The target is the uncharacterized protein ycf53 from Cyanidium caldarium.

Target sequence: MNRIRFISLILNLDSCDSNIQEYSRLAYVHDLNKLMDENFVSLLLIILKLAKNSKRLQPTYHNVYLFNLLKSYALSEIDGYVLGHFSRGFVNTLMHYKNAQYETLESLLSANNFFEANKFTQQILLELAGEQSKQRNWMYFTDVHSINHQSVSDLNHLWELYSQGNFGFSIQKRIWISVNKNWKKFWKKIGWINSNSKWLKYPGEFMWAVNAPPGHLPLFNQLRGVYVLEFIFDYYL

Starting antibody Fv, with heavy (HC) and light (LC) chains each numbered sequentially: VH: QVQLVQSGAEVKKPGASVKVSCETSGYTFTSYGISWVRQAPGHGLEWMGWISAKVGDTNYAQKLQGRVTMTTDTSTSTAYMELRSLRSDDTAVYYCARDEMLSENDFDYWGQGTLVTVSS VL: DIQMTQSPSSVSASVGDRVTITCRASQGISSSLAWFQHKPGKAPKLLIYSASSLQSGVPSRFSGSGSGTDFTLTISSLQPEDFATYYCQQRRKYPLTFGQGTRLEIK

The two are predicted to dock like this:
């Protein structure tokens, strides 16, 4: 993959015949990291500024990863641009999310802190479900009906984008459907039970990295039953 | 207030079975699991296994697999641990403790303990 | 199975002393470690979870540190009510396993 093809991918330029559209998320990360040097970093920042100014930039798996990678260089001109234009976070800024909690969630996800992002996701869901769910520290099955559809969609979108399409309720739903809604096969496929069908020990036996099984995160406490998760899959996604 | 109250002490002969109860109160029983831990005289603590109250899933220590059965009764908020084919080295104090998936501070509340003595 | 080894097996100390108990795991457990206090005739009591987090209601003289394989429990100023056996427990993976215990005796 050459630098011109990465620029096209970052800008989300349509090409039905482009091999860029066929990149796996792992190949993209590997190839981009091999191409990075000081000059390419500077070029990508200029391209990002131009794309934002044109108001054509939409968040994708690829440009979210690129934005995070640019931030990791900690150059003063990058830090200044991020502070000036993306202080609420890359995705929050581009999508205009209203809930301030999603700024915190994005910050955790962008730092690859999936453990804390998972805990914070549970907190957001409880607060969205209402005061009684928050006080109990778990969601009674009818409380799920109070959650705003857009809030679940936005939450899921952050998980998808910052995991290069590996995590989120939507990925979990896809896998759940692929096993004919069989919960035990689902738990095994997303890596929540081991080969002996025993639940993994939280937090240490779960994987807190993007290389975890597809659909591994966010976690849900399925030992309280499956109704809330099933409702999310059936009605909010 | 969260409370776990266990059944009374028992004396058993080798080859018999024992069933210890753990009655809970002060919290929603079906939102947690119960772990069982024992301590033989002169020995440290040994985790025996765990049961989910809502769905009844279990995980037993391999050493005890085949001899132990953990159950719950959600109508009485009570967990049970049955140990079969008792040996003299099963003499111990048996504890239940509250356990929760997706929590870091498990074993926050314990029962008072149940002495089981196995002697010929 | 992850083996947990405590050191020392016993310690005698005076009121007001600083006491340190160590716990070593046979493989990395990150911060998935708890400390318990166990007095004769009573249930074990959770003191520390996640290696360094103080359980609610536990006096601040108790603290925990460590990560990976090596962990410590520290009592900064020993009180008469602190004589007990102390256990570490790994919570990284099943089966959950305890250290063999450290008996703390007050002189």
């Amino acid at each position: 993959m050459n630098r011109i093809r990465f620029i096209s991918l970052i800008l989300n330029l349509d090409s039905c015949d482009s091999n860029i559209q066929e990149y796996s998320r792992l190949a993209y990360v590997h190839d981009l990291n091999k191409l990075m040097d000081e000059n390419f970093v500077s070029l990508l920042l200029i391209i990002l500024k131009l794309a934002k100014n044109s108001k054509r930039l939409q968040p994708t798996y690829h440009n979210v990863y690129l934005f995070n990678l640019l931030k990791s260089y900690a150059l003063s001109e990058i830090d200044g641009y991020v502070l000036g234009h993306f202080s609420r976070g890359f995705v929050n800024t581009l999508m205009h999310y209203k809930n301030a909690q999603y700024e915190t969630l994005e910050s955790l996800l962008s730092a690859n802190n999936f453990f804390e992002a998972n805990k914070f996701t549970q907190q957001i869901l409880l607060e969205l479900a209402g005061e009684q769910s928050k006080q109990r520290n778990w969601m009674y099955f009818t409380d799920v009906h109070s959650i705003n559809h857009q809030s679940v969609s936005d939450l899921n979108h952050l998980w998808e984008l910052y995991s290069q399409g590996n995590f989120g309720f939507s990925i979990q739903k896809r896998i759940w459907i692929s096993v004919n809604k069989n919960w035990k096969k689902f738990w095994k496929k997303i890596g929540w039970i081991n080969s002996n069908s025993k639940w993994l020990k939280y937090p240490g036996e779960f994987m807190w990295a993007v290389n975890a099984p597809p659909g591994h995160l966010p976690l849900f406490n399925q030992l309280r039953g499956v109704y809330v998760l099933e409702f999310i899959f059936d009605y909010y996604l | 207030q969260v409370q776990l109250v266990q059944s009374g002490a028992e004396v058993k002969k080798p080859g018999a079975s024992v069933k210890v109860s753990c009655e809970t109160s002060g919290y929603t029983f079906t939102s947690y699991g119960i772990s069982w831990v024992r301590q033989a005289p002169g020995h440290g603590l040994e985790w025996m296994g765990w049961i989910s109250a809502k769905v009844g899933d279990t995980n037993y220590a391999q050493k005890l697999q085949g001899r132990v059965t953990m159950t719950t009764d959600t109508s009485t908020s009570t967990a049970y641990m049955e140990l079969r084919s008792l040996r003299s080295d099963d003499t111990a104090v048996y504890y239940c403790a509250r356990d929760e998936m997706l929590s870091e501070n498990d074993f926050d509340y314990w029962g008072q303990g149940t002495l089981v003595t196995v002697s010929s | 199975d992850i083996q947990m080894t405590q050191s020392p097996s016993s310690v005698s100390a005076s009121v007001g002393d600083r006491v340190t108990i160590t716990c070593r795991a046979s493989q990395g457990i990150s911060s998935s470690l708890a400390w318990f206090q166990h007095k004769p005739g009573k249930a074990p009591k959770l003191l520390i979870y996640s290696a360094s987090s103080l359980q609610s209601g536990v006096p601040s003289r108790f603290s925990g540190s460590g990560s990976g394989t090596d962990f410590t429990l520290t009592i900064s100023s020993l009180q008469p009510e602190d004589f007990a056996t102390y256990y570490c427990q790994q919570r990284r993976k099943y089966p959950l396993t305890f250290g063999q215990g450290t008996r703390l005796e007050i002189k």

All structures and outcomes here are computed predictions, and none has been tested by experiment.

## Design 1: HC 57 and LC 32

HC D57→M + LC S32→M is computed to be unfavorable against the starting antibody, our first reference. In CDR-H2, D57 lies against target W199 and hydrogen-bonds to it. Methionine keeps the packing and reaches target L223, but gives up the bond. In CDR-L1, M32 rests on target P203 and G204, which serine only grazed. Added contact evidently does not guarantee a better design, though the cost cannot be assigned to either edit. Neither is kept.

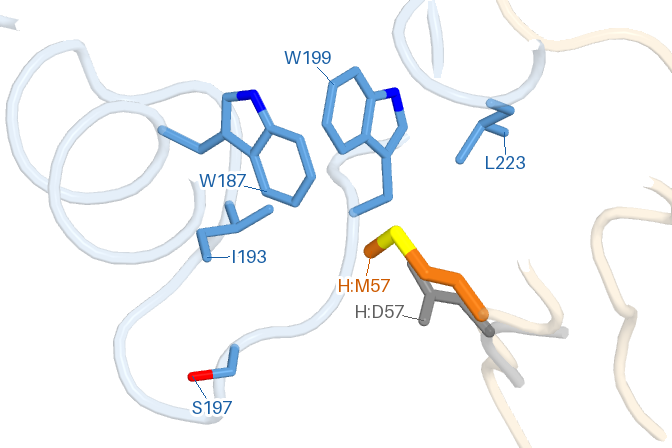
HC D57→M beside target W187, W199 and L223, with the old side chain gray, the new one orange and target residues blue. The close-ups each come from a single predicted structure, whose polar contacts are dashed; the text goes by what most predictions agree on, which may be fewer bonds.

## Design 2: HC 104

HC E104→R is computed to be strongly unfavorable. E104, in CDR-H3, forms a salt bridge with target K119. Arginine would set one positive charge against another there, which plausibly explains why the antibody can no longer be placed reliably on the target. Because this is a single edit, the loss belongs to this position, and E104 stays.

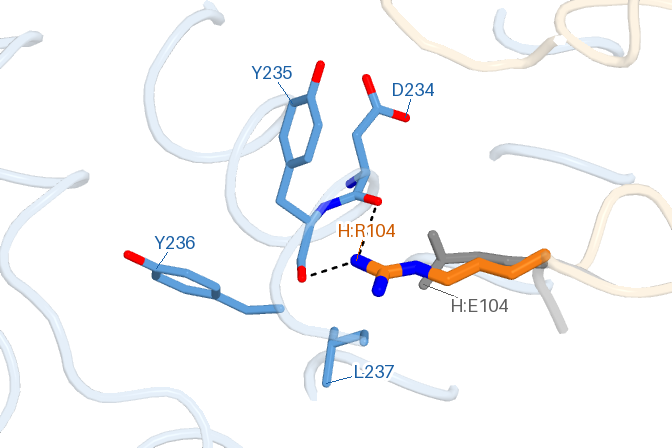
HC E104→R, with the old binder laid onto the new pose, near target D234, Y235, Y236 and L237.

## Design 3: HC 102 and LC 32

The pair HC L102→T + LC S32→F is computed to be neutral. HC L102 sits among target Y202, L219, F220 and N221. The smaller, polar threonine retains only N221, to which it adds a hydrogen bond. Meanwhile, LC F32 covers target P203 and G204. A loss at one site may offset a gain at the other, or both may matter little. The reference is unchanged.

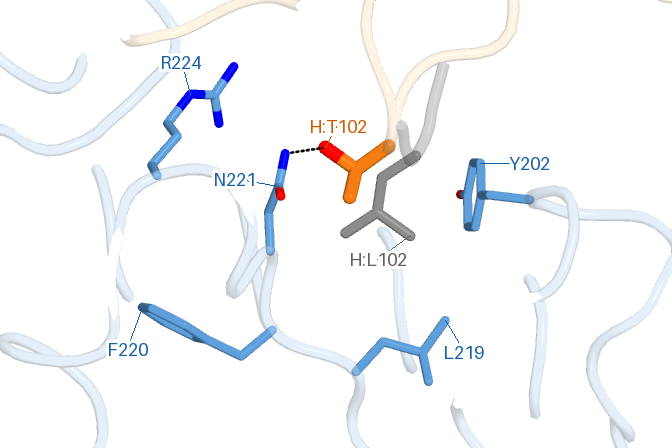
HC L102→T among target Y202, L219, F220 and N221.

## Design 4: LC 32 and 92

LC S32→W + LC R92→N is computed to be favorable. Tryptophan reaches target F115 as well as P203, and its broad ring suits both of these nonpolar surfaces. In CDR-L3, R92 packed against target G204 and hydrogen-bonded to its backbone, whereas N92 only brushes that loop. The new aromatic packing is an appealing explanation, but removing a long, charged side chain may also help. Both edits enter the reference.

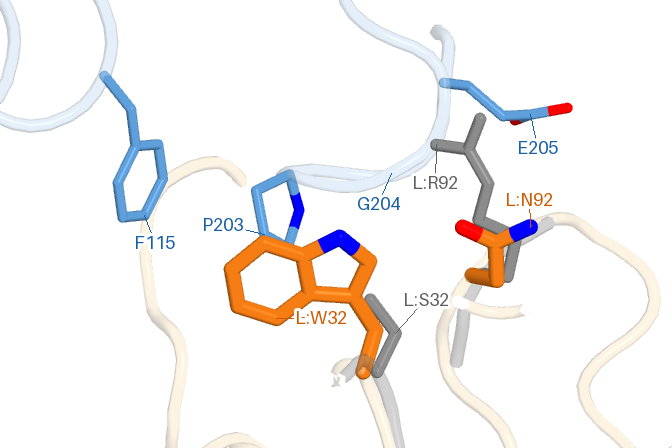
LC S32→W + LC R92→N beside target F115, P203, G204 and E205.

## Design 5: HC 54 and 55, LC 93

Together, HC K54→F + HC V55→S + LC K93→H are computed to be unfavorable. HC F54 extends lysine's contact with target R224 to L223 and G225, and LC H93 adds a hydrogen bond to target E205. On the other side of the balance, HC S55 loses valine's faint contact with target Q222, L223 and G225, and HC S31 leaves target W138. These mixed changes do not clearly explain the result. The edits are dropped.

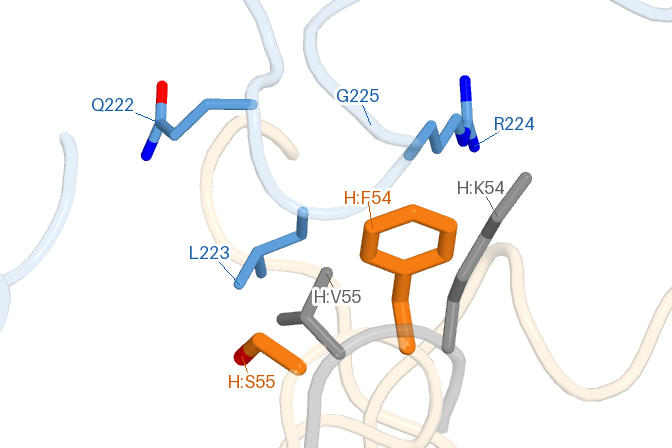
HC K54→F + HC V55→S next to target Q222, L223, R224 and G225.

## Design 6: HC 57 and LC 92

With HC D57→T + LC N92→R, the design is computed to be strongly unfavorable. No dependable pose emerges, so there are no new contacts to interpret. Threonine may disrupt the hydrogen bond from HC 57 to target W199. Arginine at LC 92 was accommodated in the starting antibody, but might fit poorly now that LC 32 is a bulky tryptophan. Either or both could be responsible, and the reference stands.

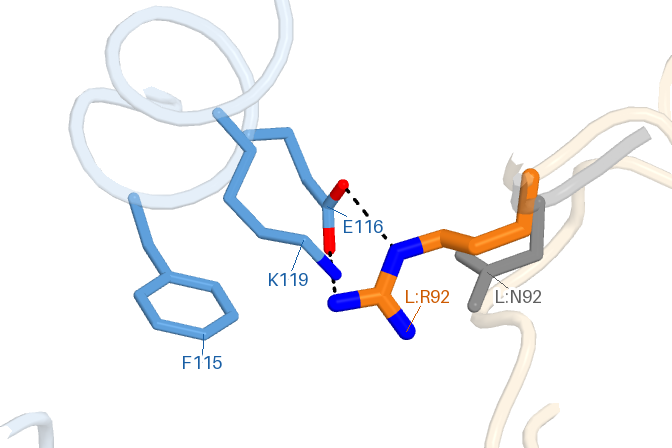
LC N92→R, with the old binder superimposed on the new pose, near target F115, E116 and K119.

## Design 7: LC 92 and 94

LC N92→R + LC Y94→L is also computed to be strongly unfavorable, again leaving the pose uncertain. In the reference, LC Y94 lies against target K201, and leucine may be a poor substitute for a flat ring along that lysine's long side chain. The return of LC R92 is shared with design 6, which casts suspicion on it without isolating it. Neither edit is retained.

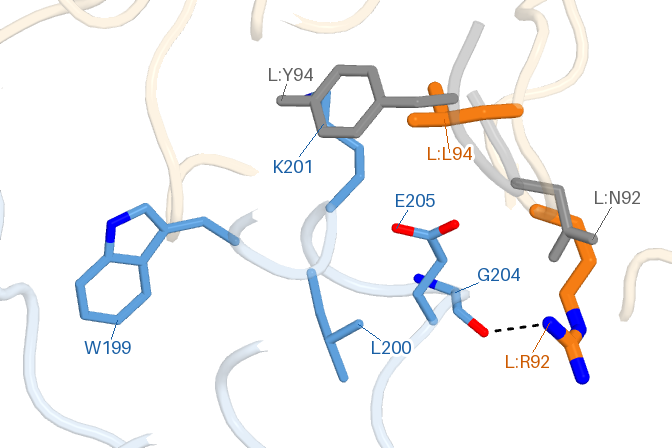
LC N92→R + LC Y94→L with target W199, L200, K201, G204 and E205.

## Design 8: HC 31, 54 and 57

The combination HC S31→G + HC K54→I + HC D57→L is computed to be neutral. Glycine loses serine's packing against target W138 and R224 but keeps the backbone hydrogen bond to R224, which needs no side chain. HC Y32 now meets W138 instead. Isoleucine still touches target R224, while leucine trades the hydrogen bond to target W199 for packing on both W199 and L223.

The salt bridge from HC E100 to target R224 also disappears. Neither lost polar contact seems indispensable here, perhaps because new packing compensates. The reference stays the same.

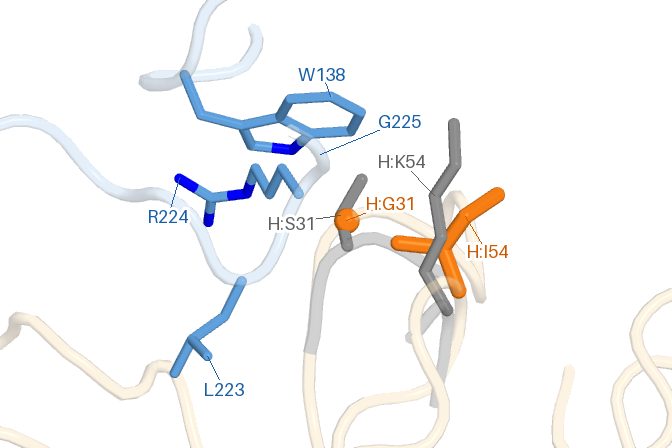
HC S31→G + HC K54→I near target W138, L223, R224 and G225.

## Design 9: HC 54, 100 and 102

HC K54→F + HC E100→D + HC L102→V is computed to be unfavorable. Phenylalanine touches target R224 and G225, and aspartate preserves the R224 salt bridge while adding a hydrogen bond to target N221. Valine, one carbon shorter than leucine, loses target Y202, L219 and F220. That retreat could be costly, although threonine lost the same contacts in design 3 with no net penalty, so the accompanying edits probably matter. All three are set aside.

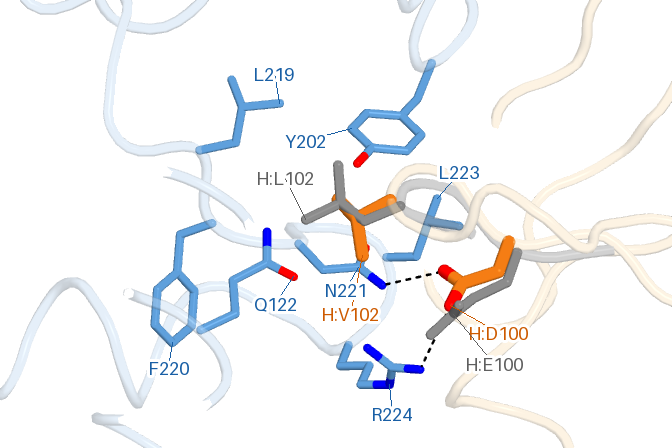
HC E100→D + HC L102→V among target Y202, L219, F220, N221 and R224.

## Design 10: HC 54, LC 91 and 93

The set HC K54→Y + LC R91→Y + LC K93→R is computed to be favorable. HC Y54 keeps the contact with target R224, offering a ring where there was a like charge. LC Y91 settles against target P203, whereas arginine only skimmed K201 and Y202. LC R93 stays on target E205, and HC S31 gains a hydrogen bond to R224. Removing positive charge near two basic target residues may help, though no single edit can take the credit. This becomes the reference.

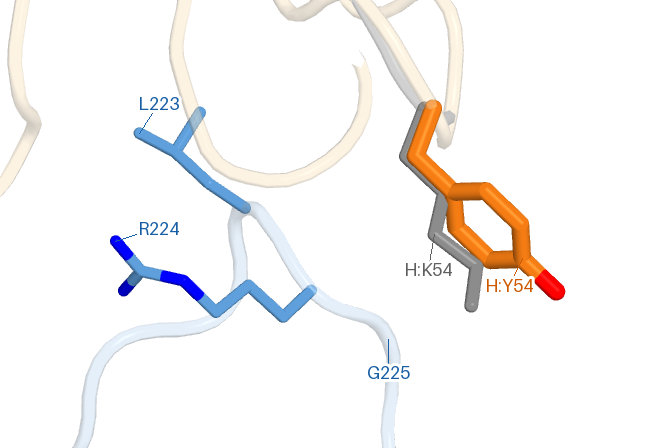
HC K54→Y beside target L223, R224 and G225.

## Design 11: LC 93

On its own, LC R93→K is computed to be neutral. Both side chains are long and positive, and both lie against target E205. This reversal suggests that the gain in design 10 came mainly from one or both tyrosines. The reference keeps LC R93.

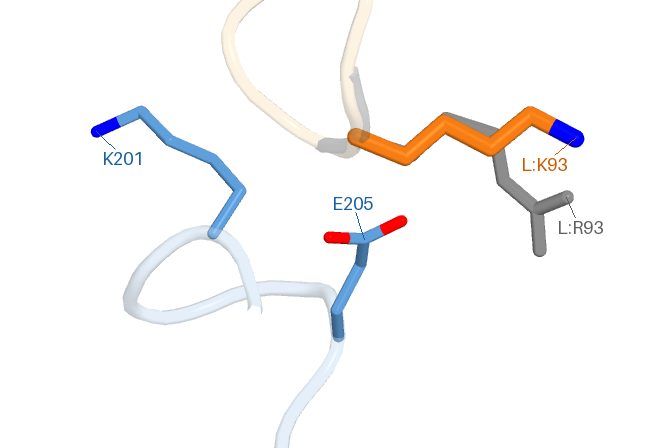
LC R93→K near target K201 and E205.

## Design 12: LC 91

LC Y91→F is likewise computed to be neutral. Phenylalanine is tyrosine without the hydroxyl, and either ring rests on target P203. The hydroxyl therefore appears to contribute little, and LC Y91 remains in place.

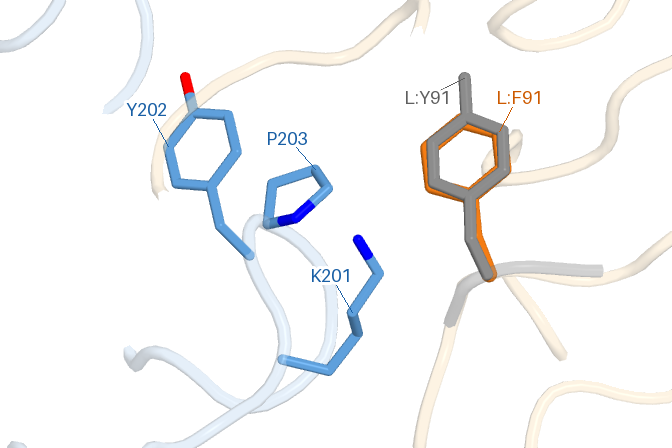
LC Y91→F beside target K201, Y202 and P203.

## Design 13: HC 55 and 101

For HC V55→F + HC M101→W, the outcome is computed to be favorable. Where valine made only glancing contact, HC F55 packs against target W187 and L223. In the reference, HC M101 touches target W199, N221, Q222 and L223. Tryptophan keeps all but Q222, adds W192 and F206, and hydrogen-bonds to the backbone of target L200.

Larger rings plausibly fill this aromatic region more completely, and tryptophan also supplies an NH donor that methionine's side chain lacks. The separate contributions are unknown, and both edits join the reference.

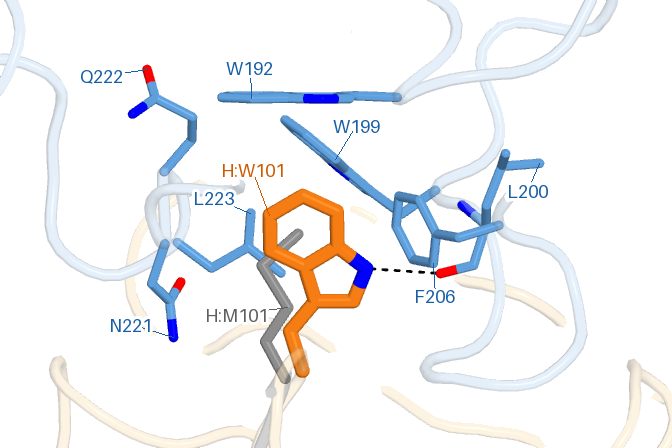
HC M101→W among target W192, W199, L200, F206, N221 and L223.

## Design 14: HC 54 and LC 93

HC Y54→L + LC R93→E is computed to be strongly unfavorable, with no trustworthy placement of the antibody. Leucine removes the ring that lay on target L223, R224 and G225, while glutamate would put a negative charge against target E205. Repulsion is a reasonable suspect, since a similar aliphatic residue at HC 54 was tolerated in design 8, but the edits are not tested separately. Both are rejected.

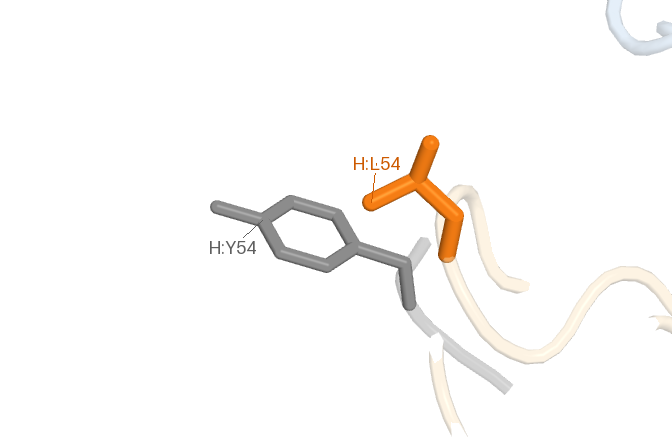
HC Y54→L, with the old binder laid onto the new pose and no target residue close enough to draw.

## The resulting antibody

Design 13 is the best overall and is computed to be far more favorable than the start, with a confidently predicted interface. It carries HC K54→Y + HC V55→F + HC M101→W + LC S32→W + LC R91→Y + LC R92→N + LC K93→R.

Final sequence: VH: QVQLVQSGAEVKKPGASVKVSCETSGYTFTSYGISWVRQAPGHGLEWMGWISAYFGDTNYAQKLQGRVTMTTDTSTSTAYMELRSLRSDDTAVYYCARDEWLSENDFDYWGQGTLVTVSS VL: DIQMTQSPSSVSASVGDRVTITCRASQGISSWLAWFQHKPGKAPKLLIYSASSLQSGVPSRFSGSGSGTDFTLTISSLQPEDFATYYCQQYNRYPLTFGQGTRLEIK

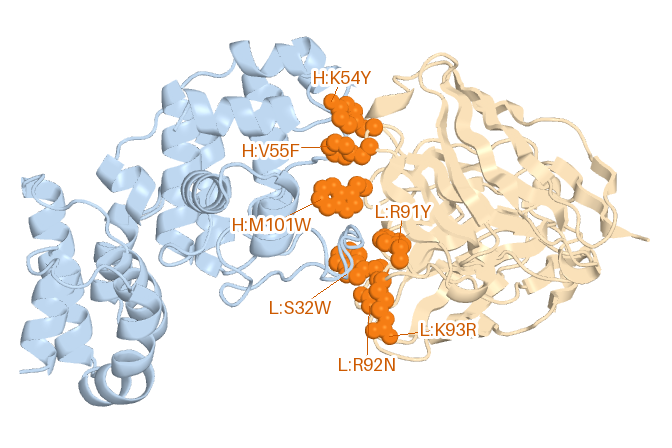
The final complex, with the target pale blue, the binder pale orange and side chains that differ from the start as orange spheres.

The predictions favor aromatic side chains on two target patches. On the first, formed by target W187, W192, W199, F206 and L223, they favor HC W101 together with F55, flanked by HC W50, Y54 and L102. On the second, target F115 and P203, they favor LC W32 alongside N92, with either tyrosine or phenylalanine at LC 91. Most of these preferences rest on combined edits.

Around those patches, the predictions favor complementary charges: most clearly HC E104 opposite target K119, and also lysine or arginine at LC 93 opposite target E205. The best design keeps HC E100 paired with target R224 and HC D57 hydrogen-bonded to target W199, and it surrounds target K201 with HC D106, LC Y94 and LC L96.

They argue against arginine at HC 104 and, less directly, against an acid at LC 93 or arginine at LC 92 in the presence of LC W32. Shrinking HC L102 or replacing the ring of LC Y94 brings no predicted benefit in the combinations tried.